Side-chain edits in a minibinder against Campylobacter LptE

The target was the LptE-family outer membrane component of the Campylobacter lipooligosaccharide transport system.

Target sequence: MRLIAILLLAFFIAGCGYKPSSVAARDAIGSSVWVDVIISKTDPESTVVIKDGIKSAMLRRLGVNLVDKNEADSIIIASIKSLTFSAISYDQFGYATAYKANLVMEYRLKQKDGSIKSILTSGDYDFRVTKRLNDRRFTDSVISDNERFDAITNASLQCFDEFVSKLAMQGLLNGKPNL

Starting binder sequence: SREINERKYQLKLFAQESLLNIALFYRSGKYQASDELFKATKKKLEDGGFPDVVAEFEKDYREAMARLQ

The predicted pose of the binder on its target:
Amino acid sequence: MRLIAILLLAFFIAGCGYKPSSVAARDAIGSSVWVDVIISKTDPESTVVIKDGIKSAMLRRLGVNLVDKNEADSIIIASIKSLTFSAISYDQFGYATAYKANLVMEYRLKQKDGSIKSILTSGDYDFRVTKRLNDRRFTDSVISDNERFDAITNASLQCFDEFVSKLAMQGLLNGKPNL
Amino acid sequence: SREINERKYQLKLFAQESLLNIALFYRSGKYQASDELFKATKKKLEDGGFPDVVAEFEKDYREAMARLQ
């Protein structure tokens, strides 16, 4: 039963795939877009990582053209609403061995008709921290830059996928009554 | 860890796409199909073992259904 249920759910995913959500979201965005991410004053490098990820996802997943603001069908401005790292696993000495990154992003979309939408999204990512040898002892409650940026990248892609799905849903809920 | 993250992510994507289809069935007047898909999706998410994914799905379902009325 569980294997059959998993296979049926996979079948539903394939049948409903990215194509319907991405098509509906692209109807709301248009074929060209200008994208920006508001700079985090406390972590400007995370802003750059997130912006690069969103631009790449716009091109690869939605197939929209990235253009100058004045020529865009729509304007998307994303911002970090919260970013937290919480310890979720400890070793026998009480040192953290794993963290969860929790990211909340707001996407503001200004459409071609002038309407403005705000969509809240969230993503999370669990990761282990690499212990570092420091004078023959492991002292590894510290999250490295690489571990932090990898977690932020993965969490931000989850936020982007949620933005696409919610935008598609808003189009459905506000669209024509005949399907 | 990466395997767990990937499983959770796939369940979240599944939930999001299911919700779109639940809403499509409802909007099309296929109320029984919509309800059956909701129940099946919820059970699958519960079996996945991420209570926060289930909670988010139910919240989004309630919001979508309220707007479809």
């Amino acid at each position: 039963m569980r294997l059959i249920a998993i296979l049926l759910l996979a079948f539903f995913i394939a049948g409903c795939g990215y194509k319907p959500s991405s098509v509906a979201a692209r109807d709301a965005i248009g074929s060209s877009v200008w994208v920006d991410v508001i700079i985090s004053k406390t972590d400007p490098e995370s802003t750059v990582v997130i912006k690069d990820g969103i631009k790449s996802a716009m091109l690869r997943r939605l197939g929209v053209n990235l253009v100058d603001k004045n020529e865009a069908d729509s304007i998307i401005i994303a911002s970090i609403k919260s970013l937290t790292f919480s310890a979720i696993s400890y070793d026998q000495f009480g040192y953290a061995t794993a963290y969860k990154a929790n990211l909340v992003m707001e996407y503001r979309l200004k459409q071609k008709d002038g309407s403005i939408k705000s969509i809240l999204t969230s993503g999370d990512y669990d990761f282990r921290v690499t212990k570092r040898l420091n004078d023959r002892r492991f002292t590894d409650s510290v999250i490295s830059d690489n571990e932090r940026f990898d977690a932020i990248t993965n969490a931000s892609l989850q936020c982007f996928d949620e933005f696409v799905s919610k935008l598609a849903m808003q189009g459905l809920l506000n669209g024509k009554p005949n399907l | 860890s990466r395997e767990i993250n990937e499983r959770k992510y796939q369940l979240k994507l599944f939930a999001q796409e299911s919700l779109l289809n639940i809403a499509l069935f409802y909007r099309s007047g296929k109320y029984q199909a919509s309800d059956e898909l909701f129940k099946a999706t919820k059970k699958k998410l519960e079996d996945g073992g991420f209570p926060d994914v289930v909670a988010e799905f139910e919240k989004d379902y309630r919001e979508a259904m309220a707007r479809l009325q």

Every structure and outcome described here was predicted by computation, and none was measured in a laboratory.

When N5K and F14Y were introduced into the starting design, predicted binding was weakened. In the binder's first helix, Asn5 had rested against target Tyr125 and Asp126 and hydrogen-bonded to the Asp126 backbone, while Phe14 had no steady target contact. Lysine may have been a poor substitute for the short amide, but the variant could not be placed reliably and neither edit was isolated.

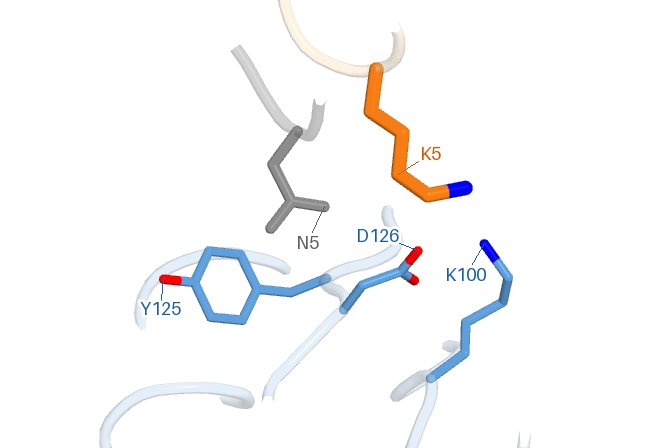
The N5K edit near target Lys100, Tyr125 and Asp126, with the old side chain in gray, the new one in orange and target residues in blue. These views use one predicted model apiece and draw its polar contacts as dashes; some don't hold up in repeat predictions, and the text doesn't count them.

The next variant carried Q16H and E17F, which were predicted to destabilize binding. Binder Gln16 and Glu17, both in the first helix, had hydrogen-bonded to target Ser165 and Ser21, respectively. Rings may suit these small hydroxyl partners less well than flexible polar side chains, although no dependable bound arrangement emerged to show this.

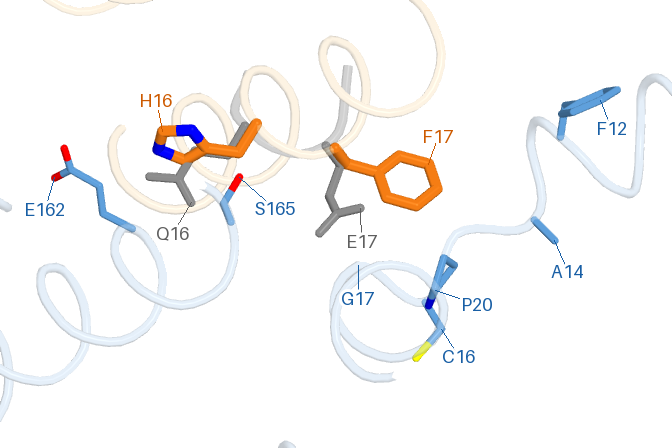
Q16H and E17F, with target residues including Pro20, Glu162 and Ser165.

For the A23Q and R27A variant, binding was expected to deteriorate sharply. Binder Ala23 had lain against target Met169, and binder Arg27 had hydrogen-bonded to the target backbone at Leu172, Gly175 and Lys176. Alanine cannot form those bonds, and glutamine may have crowded the methionine, but the variant's position on the target was uncertain.

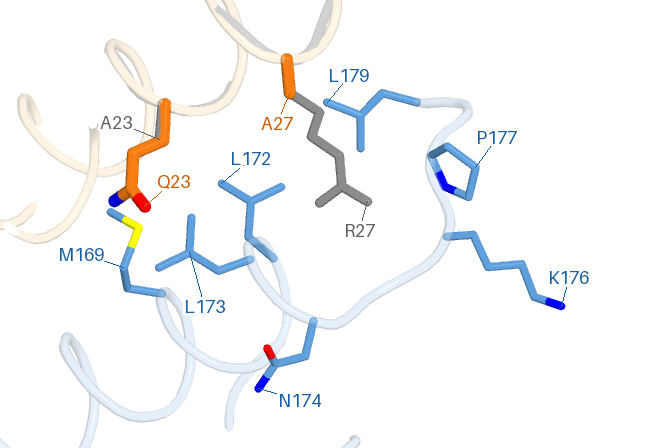
A23Q and R27A laid onto the earlier design's pose, near target Met169, Leu172 and Lys176.

When L20W was introduced into the starting design, predicted binding improved greatly. Leu20, in the binder's first helix, had touched target Ser21, Met169 and Leu172. Tryptophan kept those partners, added target Pro20, Ala24 and Ala168, and hydrogen-bonded to the backbone of target Lys19. Its broad ring appeared to fill this largely nonpolar site more completely. Elsewhere, binder Phe25 met target Tyr18, while binder Gln16 lost its bond to target Ser165. This became the best design so far.

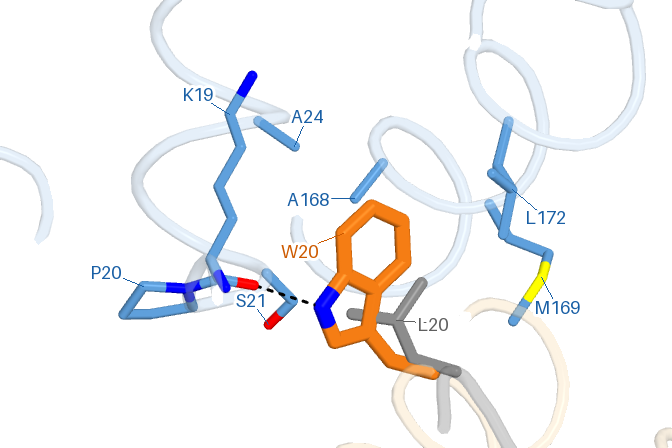
L20W among target Lys19, Pro20, Ser21, Ala24, Ala168, Met169 and Leu172.

The pair K12T and W20E was computed to be strongly destabilizing for binding, and gave no reliable complex. Binder Lys12 had formed a salt bridge with target Asp124 and a hydrogen bond with target Gln158, which threonine was probably too short to keep. Glutamate at binder position 20 would also put a charge where the ring had covered nonpolar surface.

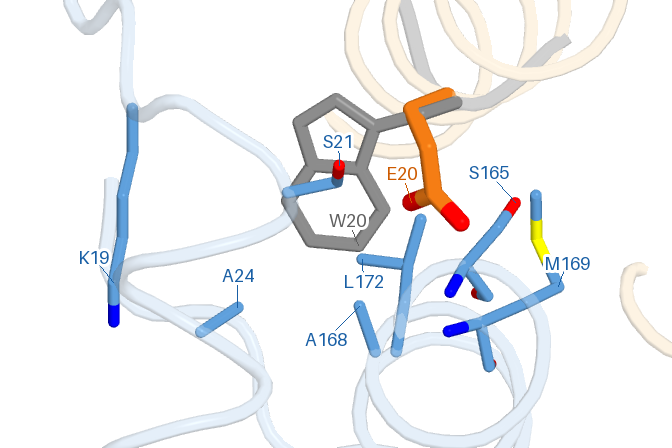
W20E laid onto the earlier design's pose, near target Ala24, Ala168, Met169 and Leu172.

For the E17K and L19E variant, modelled binding deteriorated severely. Binder Glu17 had hydrogen-bonded to both the side chain and backbone of target Ser21, whereas lysine, which cannot accept such bonds, found no steady partner. Binder Glu19 still lay against target Met169, as leucine had, but offered a charged group to a hydrophobic neighbour. Either edit could have caused the decline.

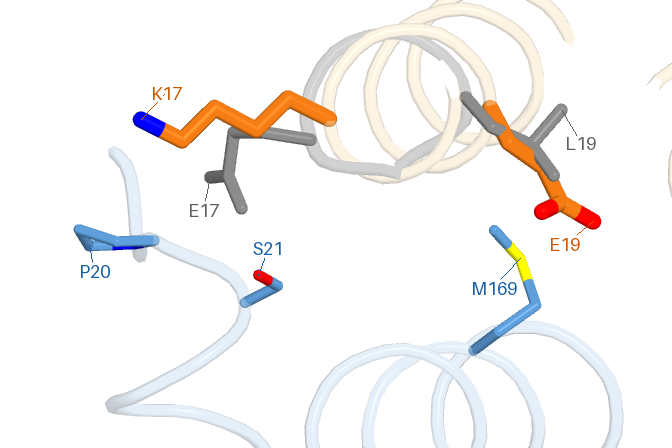
E17K and L19E with target Pro20, Ser21 and Met169.

When W20F was introduced into the best design so far, predicted binding was essentially unchanged. Phenylalanine lost the hydrogen bond to target Lys19 but covered most of the same site, and binder Glu17 and Asn21 gained nearby packing. Aromatic bulk therefore seemed more important than that bond. Tryptophan was retained.

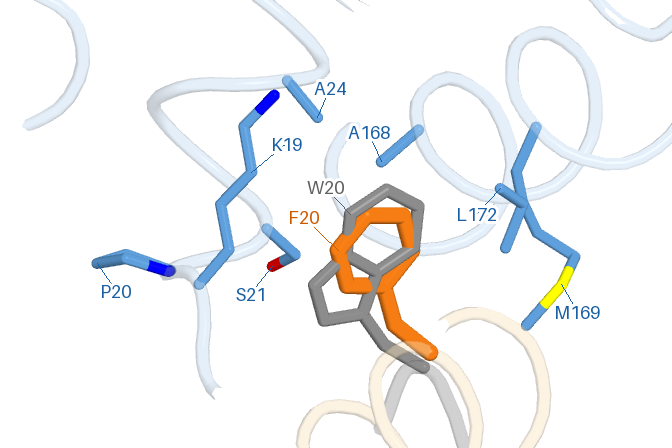
W20F among target Lys19, Ser21, Ala24, Ala168, Met169 and Leu172.

The edit L24M, in the first helix, was predicted to be neutral for binding and was not kept. Methionine preserved leucine's contact with target Leu172 and reached target Tyr18, while binder Phe25 lost its contact with that tyrosine. Either hydrophobic side chain appeared adequate.

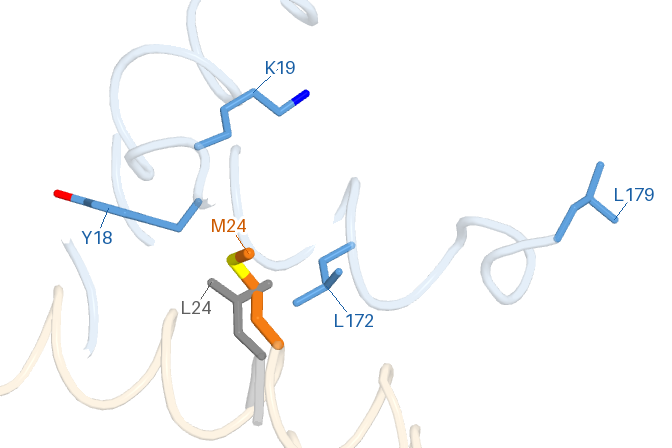
L24M beside target Tyr18, Lys19 and Leu172.

For the E17D and L24R variant, binding was expected to deteriorate. Binder Asp17 kept the bonds to target Ser21 and added one to target Tyr18. Binder Arg24 still touched target Leu172 and bonded to the backbone of target Gly17, but brought its positive charge close to target Lys19, whose backbone bond with binder Trp20 was lost. Repulsion may have outweighed the added contacts, though the edits were not separated.

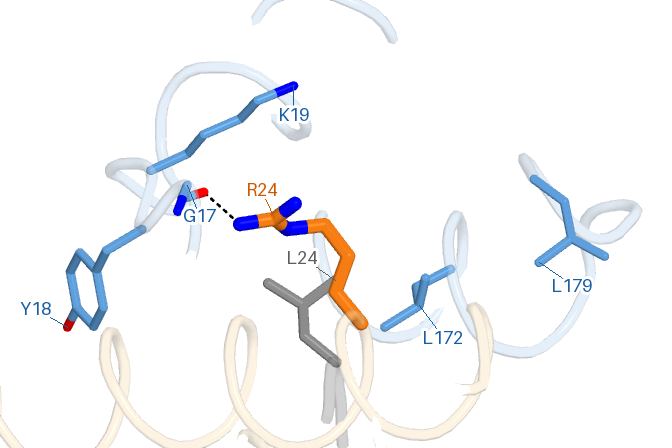
L24R near target Gly17, Tyr18, Lys19 and Leu172.

When A23G and R67T were introduced, modelled binding stayed about the same. Binder Gly23 gave up alanine's contact with target Met169 and only grazed target Leu172. In the binder's third helix, Thr67 remained against target Leu173 but lacked arginine's hydrogen bond to target Asn174. Neither lost contact seemed essential, and neither edit was carried forward.

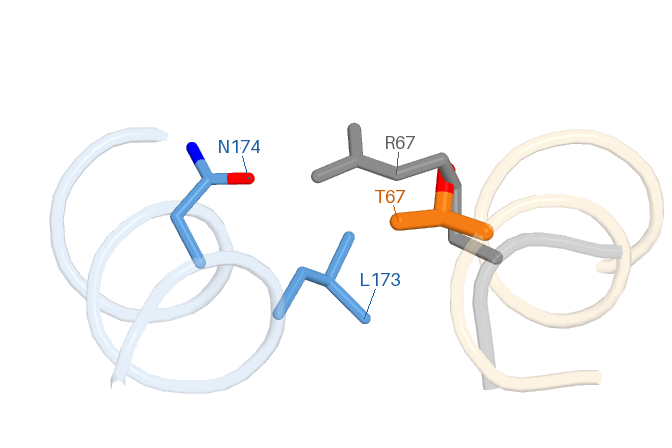
R67T beside target Leu173 and Asn174.

The combination of I4R and R27K was predicted to stabilize binding, and became the best design so far. Binder position 4 had no steady target contact before or after. Binder Arg27, which in the Trp20 design only rested against target Leu172 and Gly175, gave way to a lysine that touched Leu172 and hydrogen-bonded to its backbone. An amine plausibly suits an exposed carbonyl near the end of a target helix, but a contribution from I4R could not be excluded.

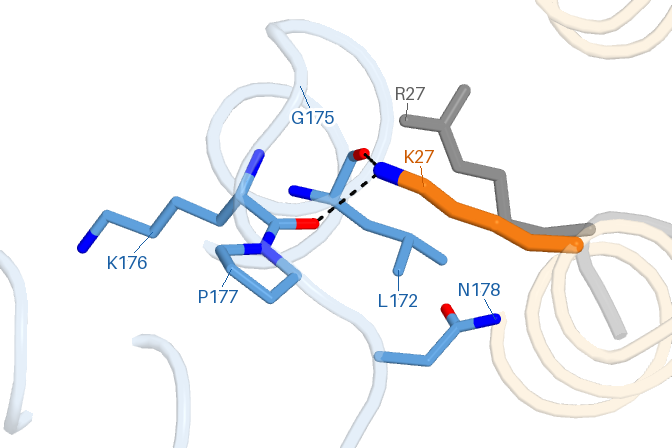
R27K with target Leu172, Gly175, Lys176 and Pro177.

When W20F and A64V were introduced into this design, predicted binding changed little, and the pair was set aside. Phenylalanine again occupied most of the tryptophan site. In the binder's third helix, Ala64 had scarcely reached target Leu173, whereas valine met both that leucine and target Met169. The extra packing brought no clear net gain in this combination.

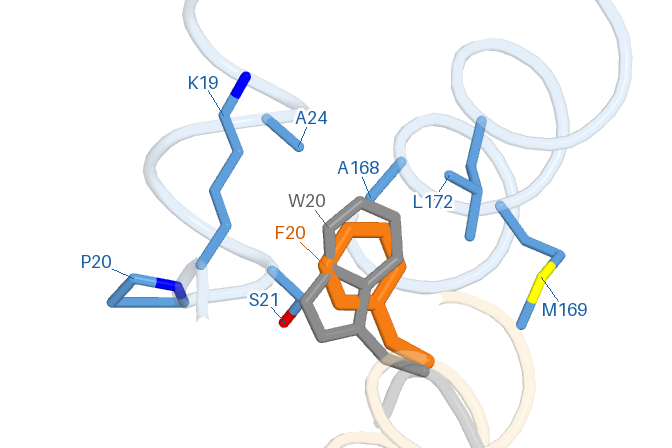
W20F with target Lys19, Pro20, Ala168, Met169 and Leu172.

For the K12R and A64V variant, binding was expected to improve. Binder Lys12, by then bonded only to target Gln158, became an arginine that formed a salt bridge with target Glu162 and a hydrogen bond to the backbone of target Ser122. Binder Val64 settled against target Met169. Arginine's ability to span two partners and valine's added nonpolar bulk may both have helped, since neither was tested alone. Both edits entered the best design so far.

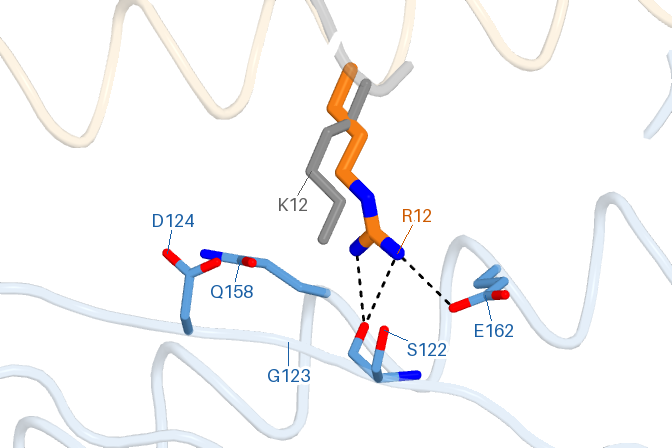
K12R among target Ser122, Asp124, Gln158 and Glu162.

The edit L13P was computed to destabilize binding. Binder Leu13 had lain against target Asp161, which proline hardly reached, and binder Tyr9 lost both its packing and its hydrogen bond with the same aspartate. Proline lacks the backbone hydrogen a helix needs, so local distortion of the first helix was a likely cause.

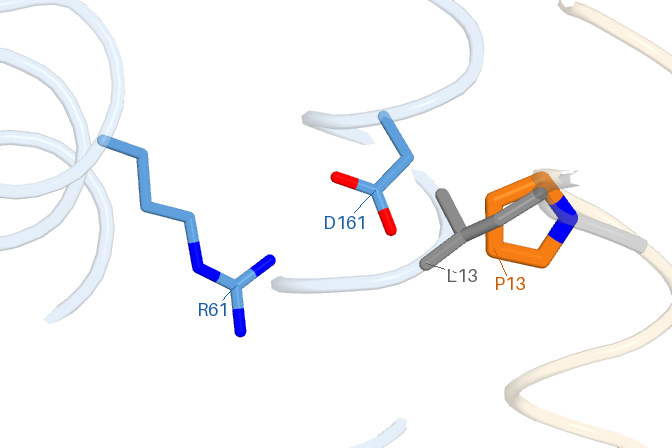
L13P near target Arg61 and Asp161.

For the K27N and E56V variant, modelled binding deteriorated. The shorter binder Asn27 lost lysine's backbone bond to target Leu172 and only brushed that residue. In the binder's third helix, Val56 removed a negative charge near target Glu162 but made no steady contact. Any relief of repulsion was apparently too small to compensate.

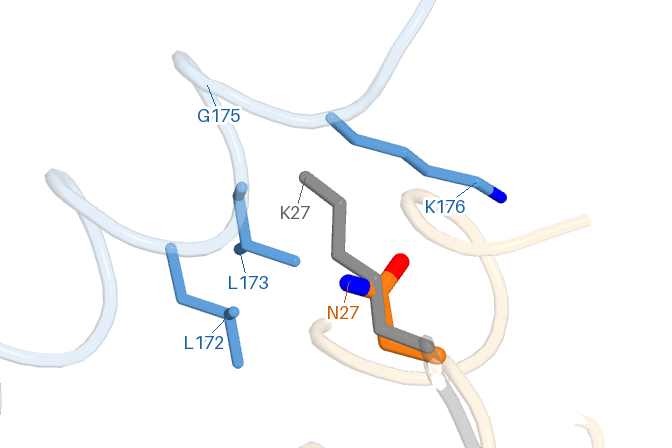
K27N beside target Leu172, Leu173, Gly175 and Lys176.

When E17M and L37V were introduced, predicted binding was weakened. Binder Met17 lost both of glutamate's bonds to target Ser21, while Val37, in the binder's second helix, made only marginal contact with target Leu7. New contacts elsewhere, including a salt bridge from binder Arg4 to target Asp126, did not make up the difference. This again suggested that binder position 17 needed a good hydrogen-bond acceptor.

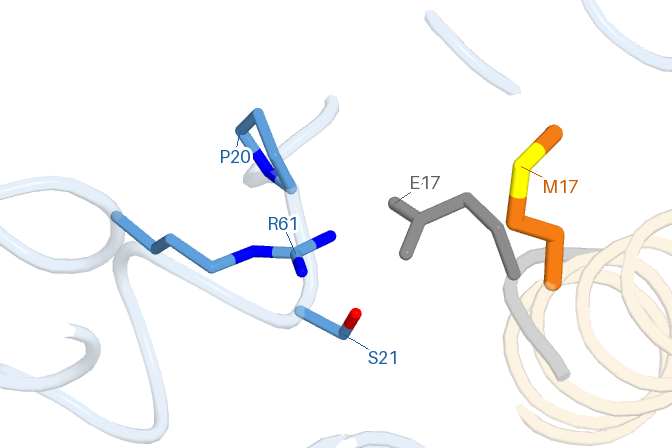
E17M with target Pro20, Ser21 and Arg61.

The pair Q16R and V64A was predicted to destabilize binding. Binder Arg16 stayed against target Ser165 and formed a salt bridge with target Glu162, while binder Arg12 exchanged target Glu162 and Ser122 for Asp124 and Gln158. Binder Ala64 lost valine's contact with target Met169. Competition between the arginines, the lost packing, or both could explain the result.

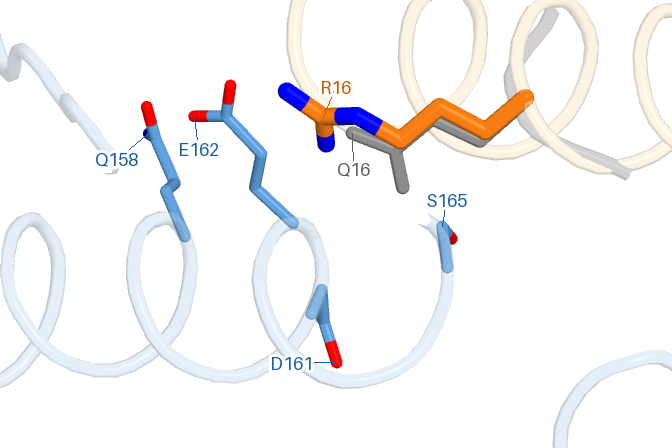
Q16R near target Gln158, Asp161, Glu162 and Ser165.

For the E36K variant, binding was expected to persist essentially unchanged. This position in the binder's second helix had no steady target contact with either charge, which probably explained its tolerance. The edit was not kept.

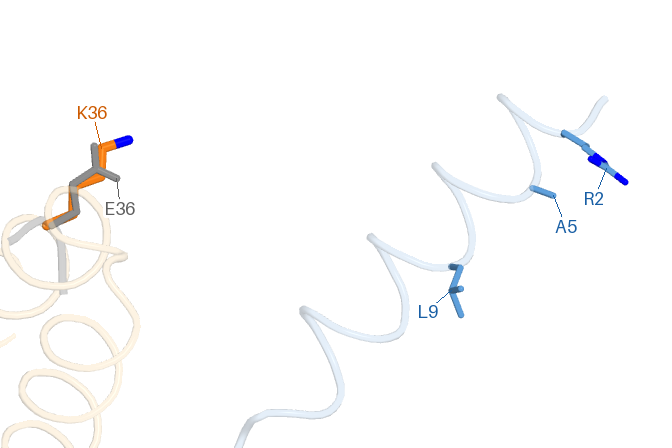
E36K with target Arg2, Ala5 and Leu9.

The best design overall carried I4R, K12R, L20W, R27K and A64V. Its interface was modelled with confidence, and its predicted binding was far better than that of the starting design.

Final binder sequence: SRERNERKYQLRLFAQESLWNIALFYKSGKYQASDELFKATKKKLEDGGFPDVVAEFEKDYREVMARLQ

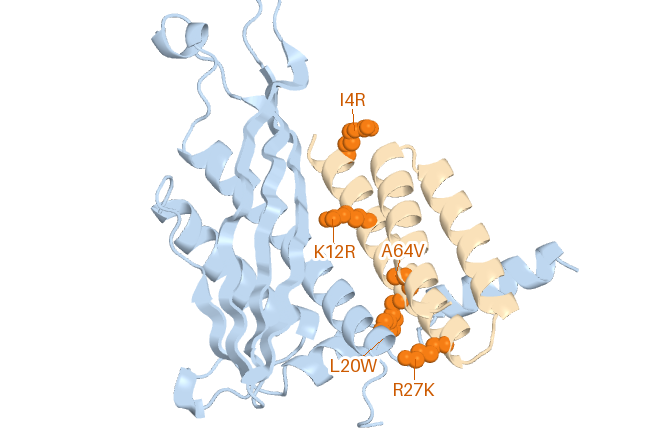
The final complex, with the target in pale blue, the binder in pale orange and side chains that differ from the start as orange spheres.

The predictions most clearly favored a large aromatic residue, tryptophan or phenylalanine, at binder position 20, between the target segments Lys19 to Ala24 and Ala168 to Leu172. Around it, they favored nonpolar cover for target Met169, Leu172 and Leu173, supplied by binder Leu19, a small residue at 23, leucine or methionine at 24, Val64 and the unvaried Leu68. The polar preferences rested on paired edits and were less certain. They pointed to binder Glu17 facing target Ser21, binder Lys27 reaching the backbone of target Leu172, and binder Arg12 spanning target Ser122 and Glu162, with amides retained at binder positions 5 and 16.

Predicted binding suffered in variants that placed charge at binder positions 19, 20 or 24, removed the acceptor at 17, shortened residue 27 to alanine or asparagine, or put proline at 13 in the main binding helix. New hydrogen bonds and salt bridges did not ensure a better prediction, particularly when they brought like charges together or displaced a neighbour from its partners.